Biochemist: Our target is a nuclear transport factor 2 family protein from Cohaesibacter, possibly a single domain of it, and our binder is a nanobody. Numbers simply run sequentially along each chain, so they are not a standard antibody scheme.
Target sequence: MTNTVPIAVLRYFAARSPQAVVNCFSDDGTAMDEGNMYHGKAEILQWREAASKIQFEEEILSSRQDGSQTIVSCRLTGDFKGSPVNLDFCFELDGDQVSRLEIA
Starting nanobody: QVQLQESGGGLVQAGGSLRLSCAASGRTDSIGIMGWFRQAPGTEREFVAAIDRDSGRTYYADSVKGRFTISIDKAKNTVYLQMNSLKPEDTAVYYCAAFQEDEDGDVTDYWGQGTQVTVSS

Backbone model:
Amino acid sequence: MTNTVPIAVLRYFAARSPQAVVNCFSDDGTAMDEGNMYHGKAEILQWREAASKIQFEEEILSSRQDGSQTIVSCRLTGDFKGSPVNLDFCFELDGDQVSRLEIA
Amino acid sequence: QVQLQESGGGLVQAGGSLRLSCAASGRTDSIGIMGWFRQAPGTEREFVAAIDRDSGRTYYADSVKGRFTISIDKAKNTVYLQMNSLKPEDTAVYYCAAFQEDEDGDVTDYWGQGTQVTVSS
């Protein structure tokens, strides 16, 4: 199935609190952001709590499937160096949960 | 709890238009995203369009981009799907969905019962 957005990915983008983001991931899930890897729900929570201190907006530009990954291209604008920037959110899923997210 | 009710489906000739509505009731103030999925017989439910209730940002499947427009009336808690230039492959049951974060930080998806859209050639 190409050019579709899985429910798990929409759930991720609907999450507002750091805990809600964490709850989207599998127990052994990983996130990679700015070259840093966060493994497991405790580290992912730390990541999202730190990220929540920065005001930014995400604009989803497109989505596609690439093999087993769902890739959502976003434009981020906010109070950070390098704004605005286009980033890809590359999701790997395990059932209804995110097993791996890489933002680059 | 959130309840969703779709309306506006029907039979239309190819090239025609339809406007779907989805009214949300219940605890609607924490809904983050509302959207539309569709399912044809023998296929998996596929994403069509979504709108972020807070920012108004919209998301579209490539297959409908440029032909369908999603919008929201926040005062009525109602999301709309304007479907133009309809094609036979758009024939499906269209389901409204809402994604809501609860007090425990779980994002729960709620679904309507669906509305049939049939596009004849």
């Amino acid at each position: 199935m190409t050019n579709t957005v899985p429910i798990a990915v929409l759930r991720y983008f609907a999450a507002r609190s750091p805990q809600a983001v964490v709850n989207c991931f599998s127990d052994d899930g990983t996130a990679m952001d700015e070259g840093n890897m966060y493994h497991g729900k405790a580290e992912i929570l730390q990541w999202r709590e730190a990220a929540s201190k920065i005001q930014f907006e995400e604009e989803i530009l497109s989505s596609r499937q690439d093999g087993s990954q769902t890739i959502v291209s976003c434009r981020l604008t906010g109070d950070f160096k390098g704004s605005p920037v286009n980033l890809d959110f590359c999701f790997e899923l395990d059932g209804d949960q995110v097993s791996r997210l890489e933002i680059a | 709890q959130v309840q969703l009710q779709e309306s506006g489906g029907g039979l239309v000739q190819a090239g025609g238009s339809l406007r779907l509505s989805c009214a949300a009731s219940g605890r609607t103030d924490s809904i983050g995203i509302m959207g539309w999925f569709r399912q044809a017989p023998g296929t998996e439910r596929e994403f069509v369009a979504a709108i972020d209730r807070d920012s108004g940002r919209t998301y579209y499947a490539d297959s409908v981009k440029g032909r369908f427009t999603i919008s929201i009336d926040k005062a009525k808690n109602t999301v709309y799907l304007q479907m133009n230039s309809l094609k036979p492959e758009d024939t499906a049951v269209y389901y409204c969905a809402a994604f809501q974060e609860d007090e425990d930080g779980d994002v729960t998806d709620y679904w309507g019962q669906g509305t049939q859209v049939t596009v004849s050639s």
Which part of the target does the nanobody cover?

Structural biologist: It covers a mostly nonpolar helical patch, I7, L10, F13 and A14, with R11 beside it. Next to that lie the A15–R16–S17 loop, then Q19, A20 and N23, and on the far side the strand residues E58 to S63. On the nanobody, CDR1 places I33 against F13 and A14. In CDR2, D52 and D54 form salt bridges with target R16, while R57 and Y59 face the strands. CDR3 supplies most of the rest, from F99 to D109. All of this is computed, not measured: a structure prediction model builds each complex, and its confidence in the interface stands in for binding. Each design modifies the best one so far, which I'll call the incumbent.

Biochemist: The first design makes two CDR3 replacements, D104→S and D106→W. At the start, D104's backbone and D106's side chain both hydrogen-bond target N23. What happens?

Structural biologist: Computed binding stays about level, so the incumbent is unchanged. S104 only grazes Q19 and N23, and W106 gives up the hydrogen bond but packs against N23. Perhaps the large tryptophan surface makes up for the lost polar contacts.

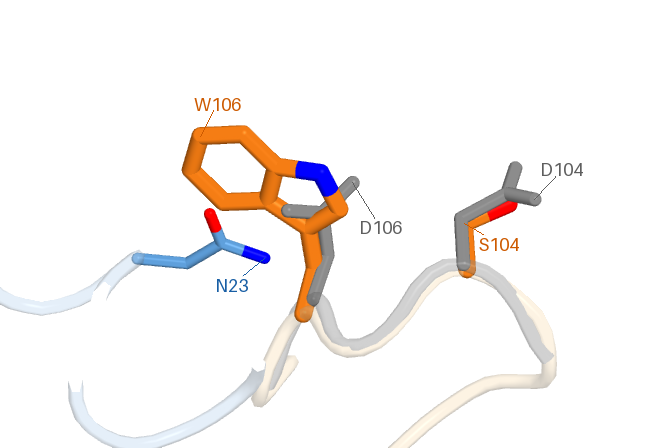
D104→S and D106→W near target N23, with the old side chains gray, the new ones orange and the target blue. These views use one predicted model apiece and draw its polar contacts as dashes; the discussion ignores those that don't recur across predictions.

Biochemist: Next come R57→S in CDR2 with F99→V and G105→L in CDR3. R57 packs on E58 and E59 and hydrogen-bonds E58's backbone, F99 packs on I7, L10 and R11, and G105 offers N23 a backbone hydrogen bond.

Structural biologist: This design is predicted to bind more tightly, and all three replacements carry forward. S57 has only light contact with E59 and I60, and V99 trades I7 for A14. L105 keeps the backbone bond to N23 and adds packing on Q19 and A20, while V107 now reaches A20 and C24. A likely contributor is leucine's nonpolar side chain, where glycine has none, but the three changes can't be separated.

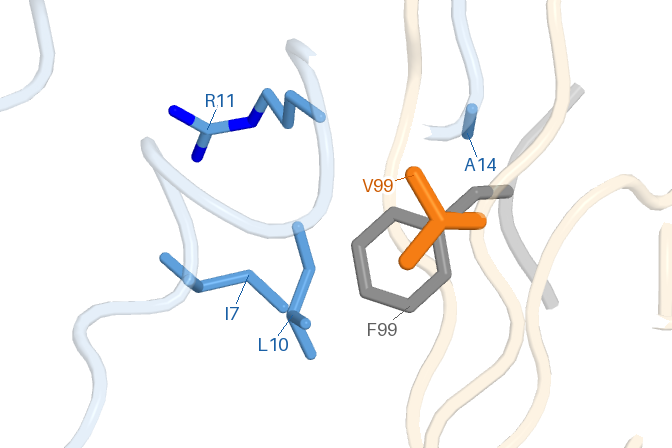
F99→V beside target I7, L10, R11 and A14.

Biochemist: On that incumbent, try L105→N and V107→E. V107 packs on R11, A15, A20 and C24.

Structural biologist: The pair is expected to reduce affinity, so neither is kept. N105 holds its contacts and even gains a hydrogen bond to S17. E107 bonds to A15's backbone but loses A20 and C24. My inference is that a charged side chain suits that nonpolar spot poorly.

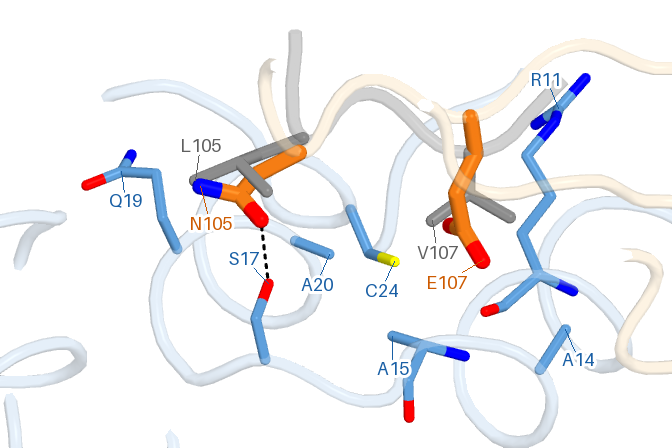
V107→E and L105→N near target R11, A14, A15, S17, Q19, A20 and C24.

Biochemist: What about D104→F, V107→S and D109→E together? D109 makes a salt bridge with R11 and packs on I7.

Structural biologist: Computed binding falls sharply, and the incumbent stands. The model can't place this variant with confidence, so there are no new contacts to read. Serine is smaller and more polar than valine, which may cost packing at 107, but any of the three could be responsible.

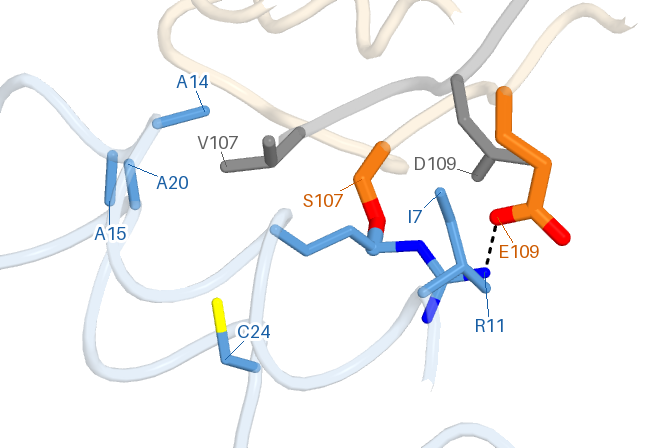
V107→S and D109→E near target I7, R11, A14, A15, A20 and C24.

Biochemist: Then a narrower design: V107→A, again with D109→E.

Structural biologist: It is predicted to bind much more weakly, and again the pose is too uncertain to interpret. Alanine stays nonpolar but is smaller than valine, and glutamate keeps the negative charge on a longer side chain. Which of them does the damage remains open.

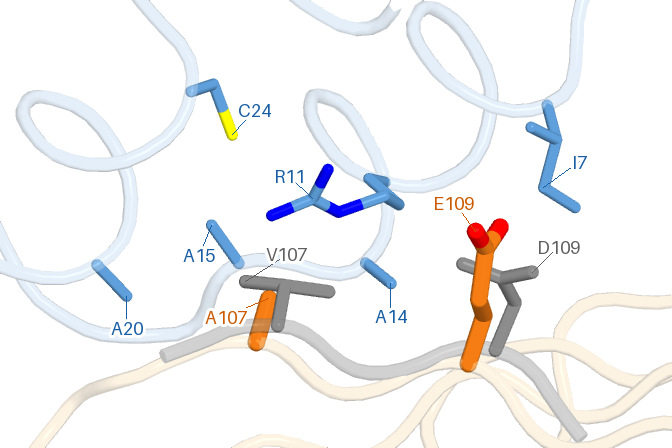
V107→A and D109→E near target I7, R11, A14, A15, A20 and C24.

Biochemist: Back to position 57, with S57→K, plus L105→V.

Structural biologist: The two together are expected to reduce affinity, and the incumbent keeps S57 and L105. K57 gains a salt bridge with E59, as opposite charges should, and V105 retains leucine's contacts with Q19, A20 and N23. Those contacts don't explain the loss.

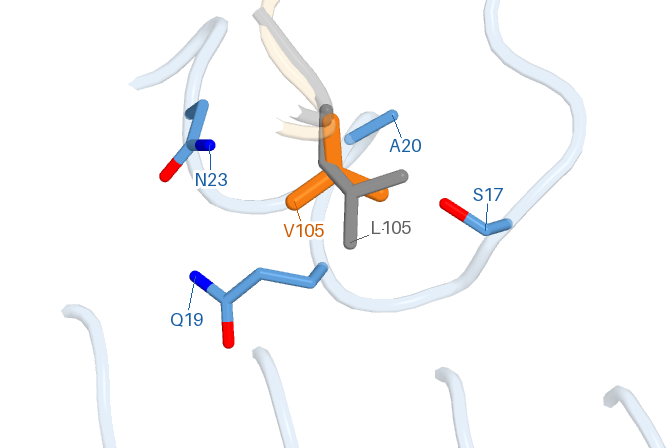
L105→V near target S17, Q19, A20 and N23.

Biochemist: Now S57→F and its neighbor T58→M, with V107→Q in CDR3. T58 merely brushes I60.

Structural biologist: Computed binding goes down by a wide margin, so none of these is adopted. F57 packs on E58 and E59, and M58 does no more than T58 did. Q107 hydrogen-bonds R11's backbone but loses A20 and C24, and E101 loses its hydrogen bonds to S17. Polar glutamine may be a poor stand-in for valine, though the trio leaves that unproven.

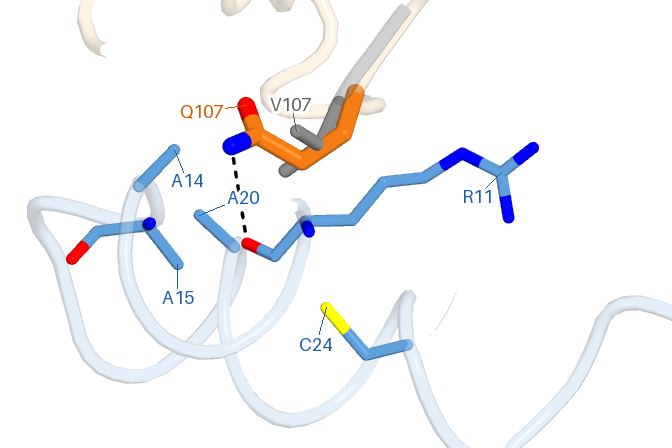
V107→Q near target R11, A14, A15, A20 and C24.

Biochemist: The next set is G32→S in CDR1 with V99→A and D109→K in CDR3.

Structural biologist: This one is predicted to bind far more weakly, and the incumbent remains. S32 gains a hydrogen bond to A14's backbone. A99, however, shrinks to a faint touch on A14, and K109 keeps I7 but loses the salt bridge. Putting a positive lysine near positive R11 is a plausible cause.

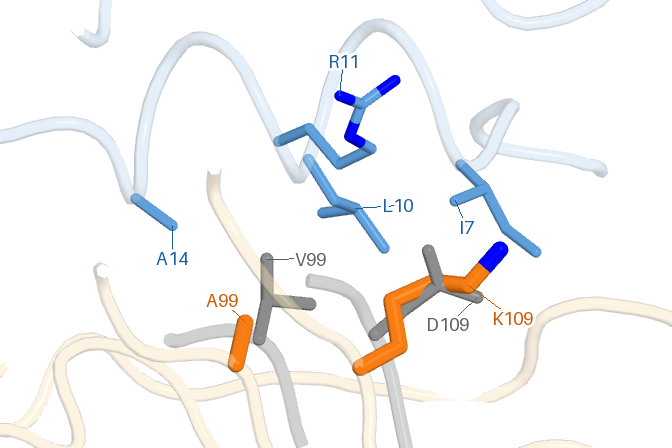
V99→A and D109→K near target I7, L10, R11 and A14.

Biochemist: Consider S57→E with E101→S. E101's side chain hydrogen-bonds S17 and the backbones of R16 and S17, and it packs on R16 and A20.

Structural biologist: A large drop in computed binding follows, and both are left out. E57 packs on E59 and bonds to I60's backbone. S101 keeps only a backbone-to-backbone bond with R16 and packing on A14 and R16. Serine's shorter, uncharged side chain probably replaces E101 poorly, though E57 also adds negative charge beside E59.

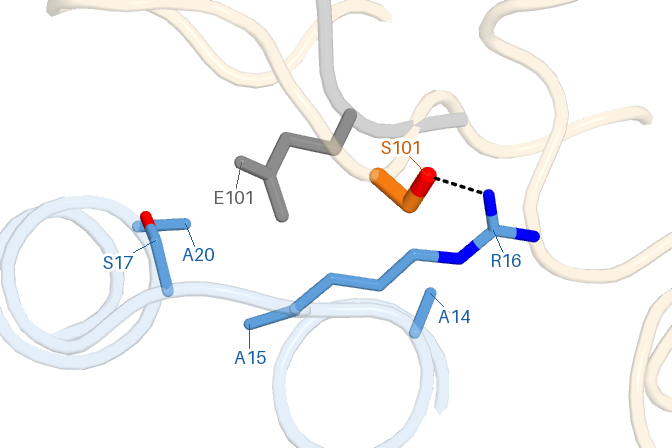
E101→S near target A14, A15, R16, S17 and A20.

Biochemist: How about I33→T in CDR1 with S57→Y? In the incumbent, I33 packs on L10, F13 and A14.

Structural biologist: Affinity is expected to fall. Y57 gains plenty, packing on I60, L61 and S62 and hydrogen-bonding S63's backbone. T33, though, keeps only L10, and D52 loses its salt bridge with R16. The more polar threonine may fit the nonpolar patch less well, so the incumbent stays as it is.

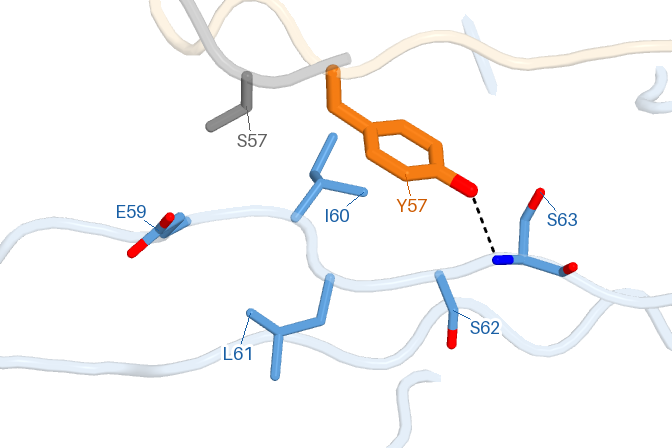
S57→Y near target E59, I60, L61, S62 and S63.

Biochemist: And the aromatic pair, I33→F with V99→Y?

Structural biologist: It is predicted to bind much more weakly and is not taken up. F33 swaps L10 for I60, and Y99 touches the same residues as V99. F37 loses I7, and V107 shifts from A20 and C24 to A14. Two larger side chains may crowd the patch, but the contacts don't settle it.

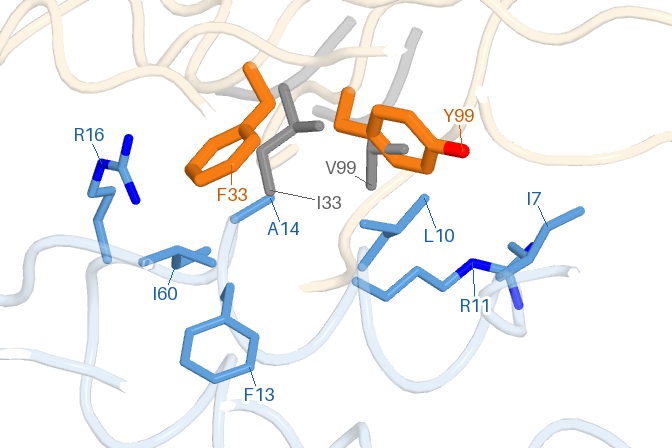
V99→Y and I33→F near target I7, L10, R11, F13, A14, R16 and I60.

Biochemist: Then V99→F, which restores the starting residue, along with D106→N.

Structural biologist: Computed binding goes up, and both replacements join the incumbent. F99 packs on L10 and R11, and N106 keeps the hydrogen bond to N23 without the charge. Yet V107 trades A20 and C24 for A14, and D109 loses I7. The contacts alone don't account for the gain.

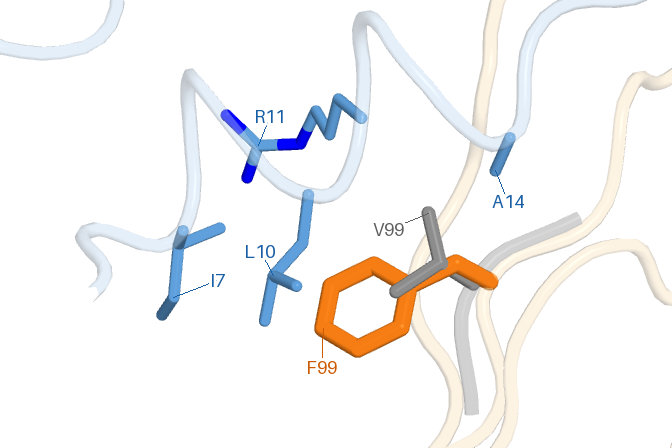
V99→F near target I7, L10, R11 and A14.

Biochemist: On this updated incumbent, take I33→T, S55→T and L105→G. S57 now hydrogen-bonds I60's backbone, and Y59 packs on L10 and I60.

Structural biologist: The three together are predicted to weaken binding greatly, so the incumbent holds. T33 is reduced to light contact with A14 and R16, and T55 has no steady contact. G105 keeps its backbone bond to N23 but has no side chain to cover Q19 and A20, a likely part of the loss. Y59 gains S62 and S63, while S57 loses I60.

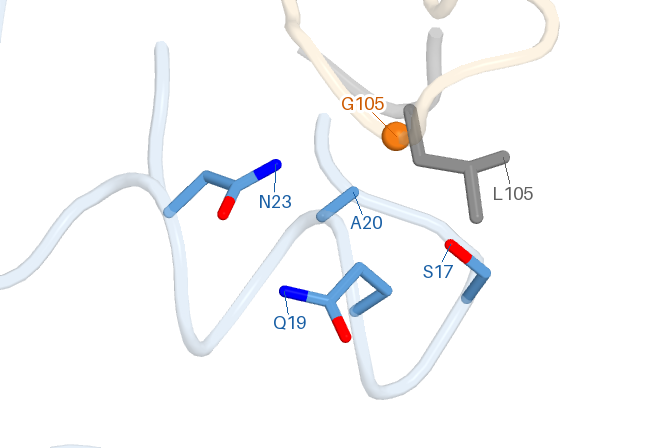
L105→G near target S17, Q19, A20 and N23.

Biochemist: What do S57→A, T58→I and Y59→F do as a CDR2 set?

Structural biologist: Essentially nothing to computed binding, so they are not carried forward. A57 loses the hydrogen bond but still packs on I60, and I58 remains marginal. F59 adds F13 and V72 to its packing, and that nonpolar contact may offset the lost bond.

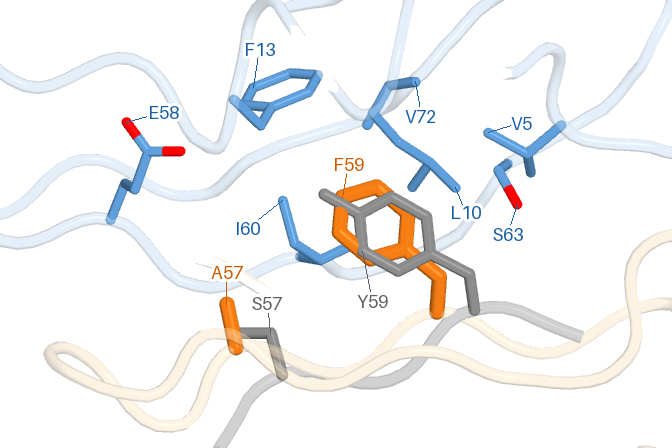
Y59→F and S57→A near target V5, L10, F13, E58, I60, S63 and V72.

Biochemist: Next, F99→D, L105→I and V107→D, all in CDR3.

Structural biologist: Computed binding drops heavily, and the pose is not confident enough to give contacts. Two new negative charges replace nonpolar side chains that pack near L10, A14 and A15, which is a reasonable suspect. The incumbent is unchanged.

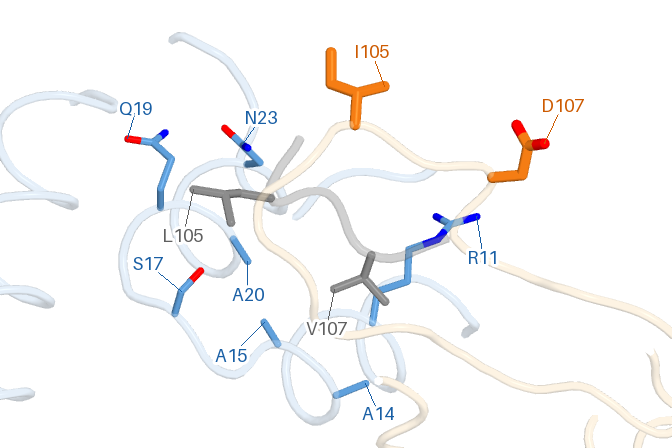
L105→I and V107→D, laid onto the earlier design's pose, near target R11, A14, A15, S17, Q19, A20 and N23.

Biochemist: Now Y59→I in CDR2 with L105→H in CDR3.

Structural biologist: The pair is expected to enhance affinity, and it becomes part of the incumbent. I59 keeps I60 but gives up L10. H105 holds Q19, A20 and the backbone bond to N23, and adds a hydrogen bond to S17. That polar contact may help, but N105 made it too in a weaker pair, so it isn't sufficient by itself.

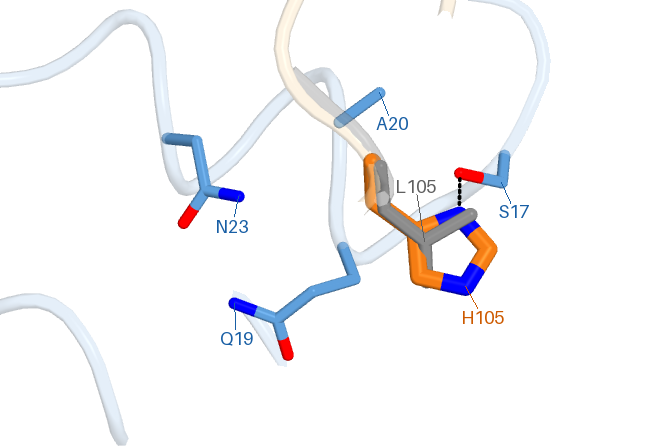
L105→H near target S17, Q19, A20 and N23.

Biochemist: And D54→Y with S57→G?

Structural biologist: Computed binding is about the same, so the incumbent keeps D54 and S57. Y54 gives up the salt bridge with R16 but packs on and hydrogen-bonds E57, while G57 barely reaches E59 and I60. The new contact with E57 may compensate, with D52 still paired to R16.

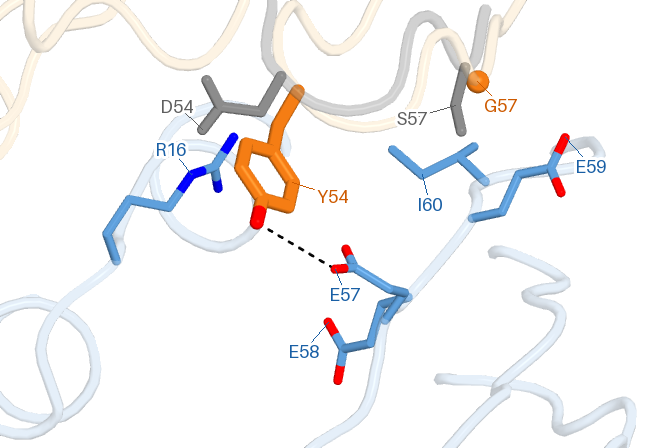
S57→G and D54→Y near target R16, E57, E58, E59 and I60.

Biochemist: So which design finishes best?

Structural biologist: The one that took up Y59→I and L105→H. It is predicted to bind far more tightly than the start, from which it differs by R57→S, Y59→I, G105→H and D106→N.
Final nanobody: QVQLQESGGGLVQAGGSLRLSCAASGRTDSIGIMGWFRQAPGTEREFVAAIDRDSGSTIYADSVKGRFTISIDKAKNTVYLQMNSLKPEDTAVYYCAAFQEDEDHNVTDYWGQGTQVTVSS

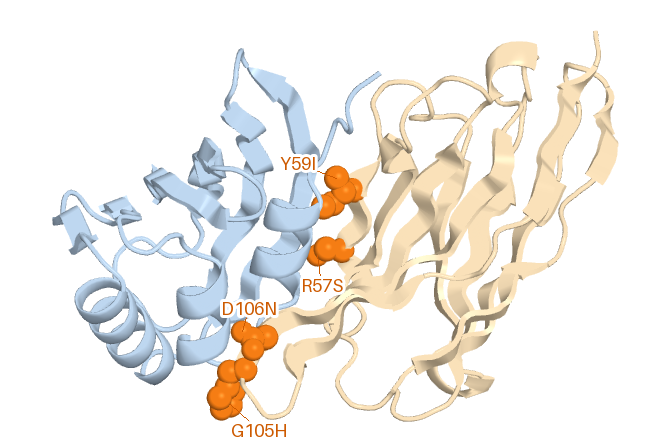
The whole final complex, target pale blue and binder pale orange, with side chains that differ from the start as orange spheres.

Biochemist: What does this target seem to want from a binder?

Structural biologist: The predictions favor a nonpolar core over the helical patch, with I33 on F13 and A14, and F99 on L10 and R11. At 99, valine also served in an improved design, while alanine, tyrosine and aspartate appeared only in much weaker ones. V107 looks demanding: serine, alanine, glutamine, glutamate and aspartate all came with losses, though always alongside other changes.

Around that core, charge should complement the target. D109 pairs with R11, and its glutamate and lysine versions both sat in much weaker designs. E101 faces R16 and S17 and seems worth keeping. D52 and D54 pair with R16, although D54→Y was tolerated alongside S57→G.

At 105, a side chain that covers Q19 and A20 and can also bond S17 looks useful, with histidine in the best design. Asparagine at 106 keeps the bond to N23.

Facing the strands, position 57 favors something small: serine, alanine and glycine hold up, while lysine, glutamate, phenylalanine and tyrosine all came with losses despite richer contacts. Position 59 accepts tyrosine, phenylalanine or isoleucine against I60. So avoid polar or charged replacements in the core and bulk at 57, and don't assume that more contacts mean tighter predicted binding. Most changes came in groups, so these remain leanings, and only experiments can show whether any design binds.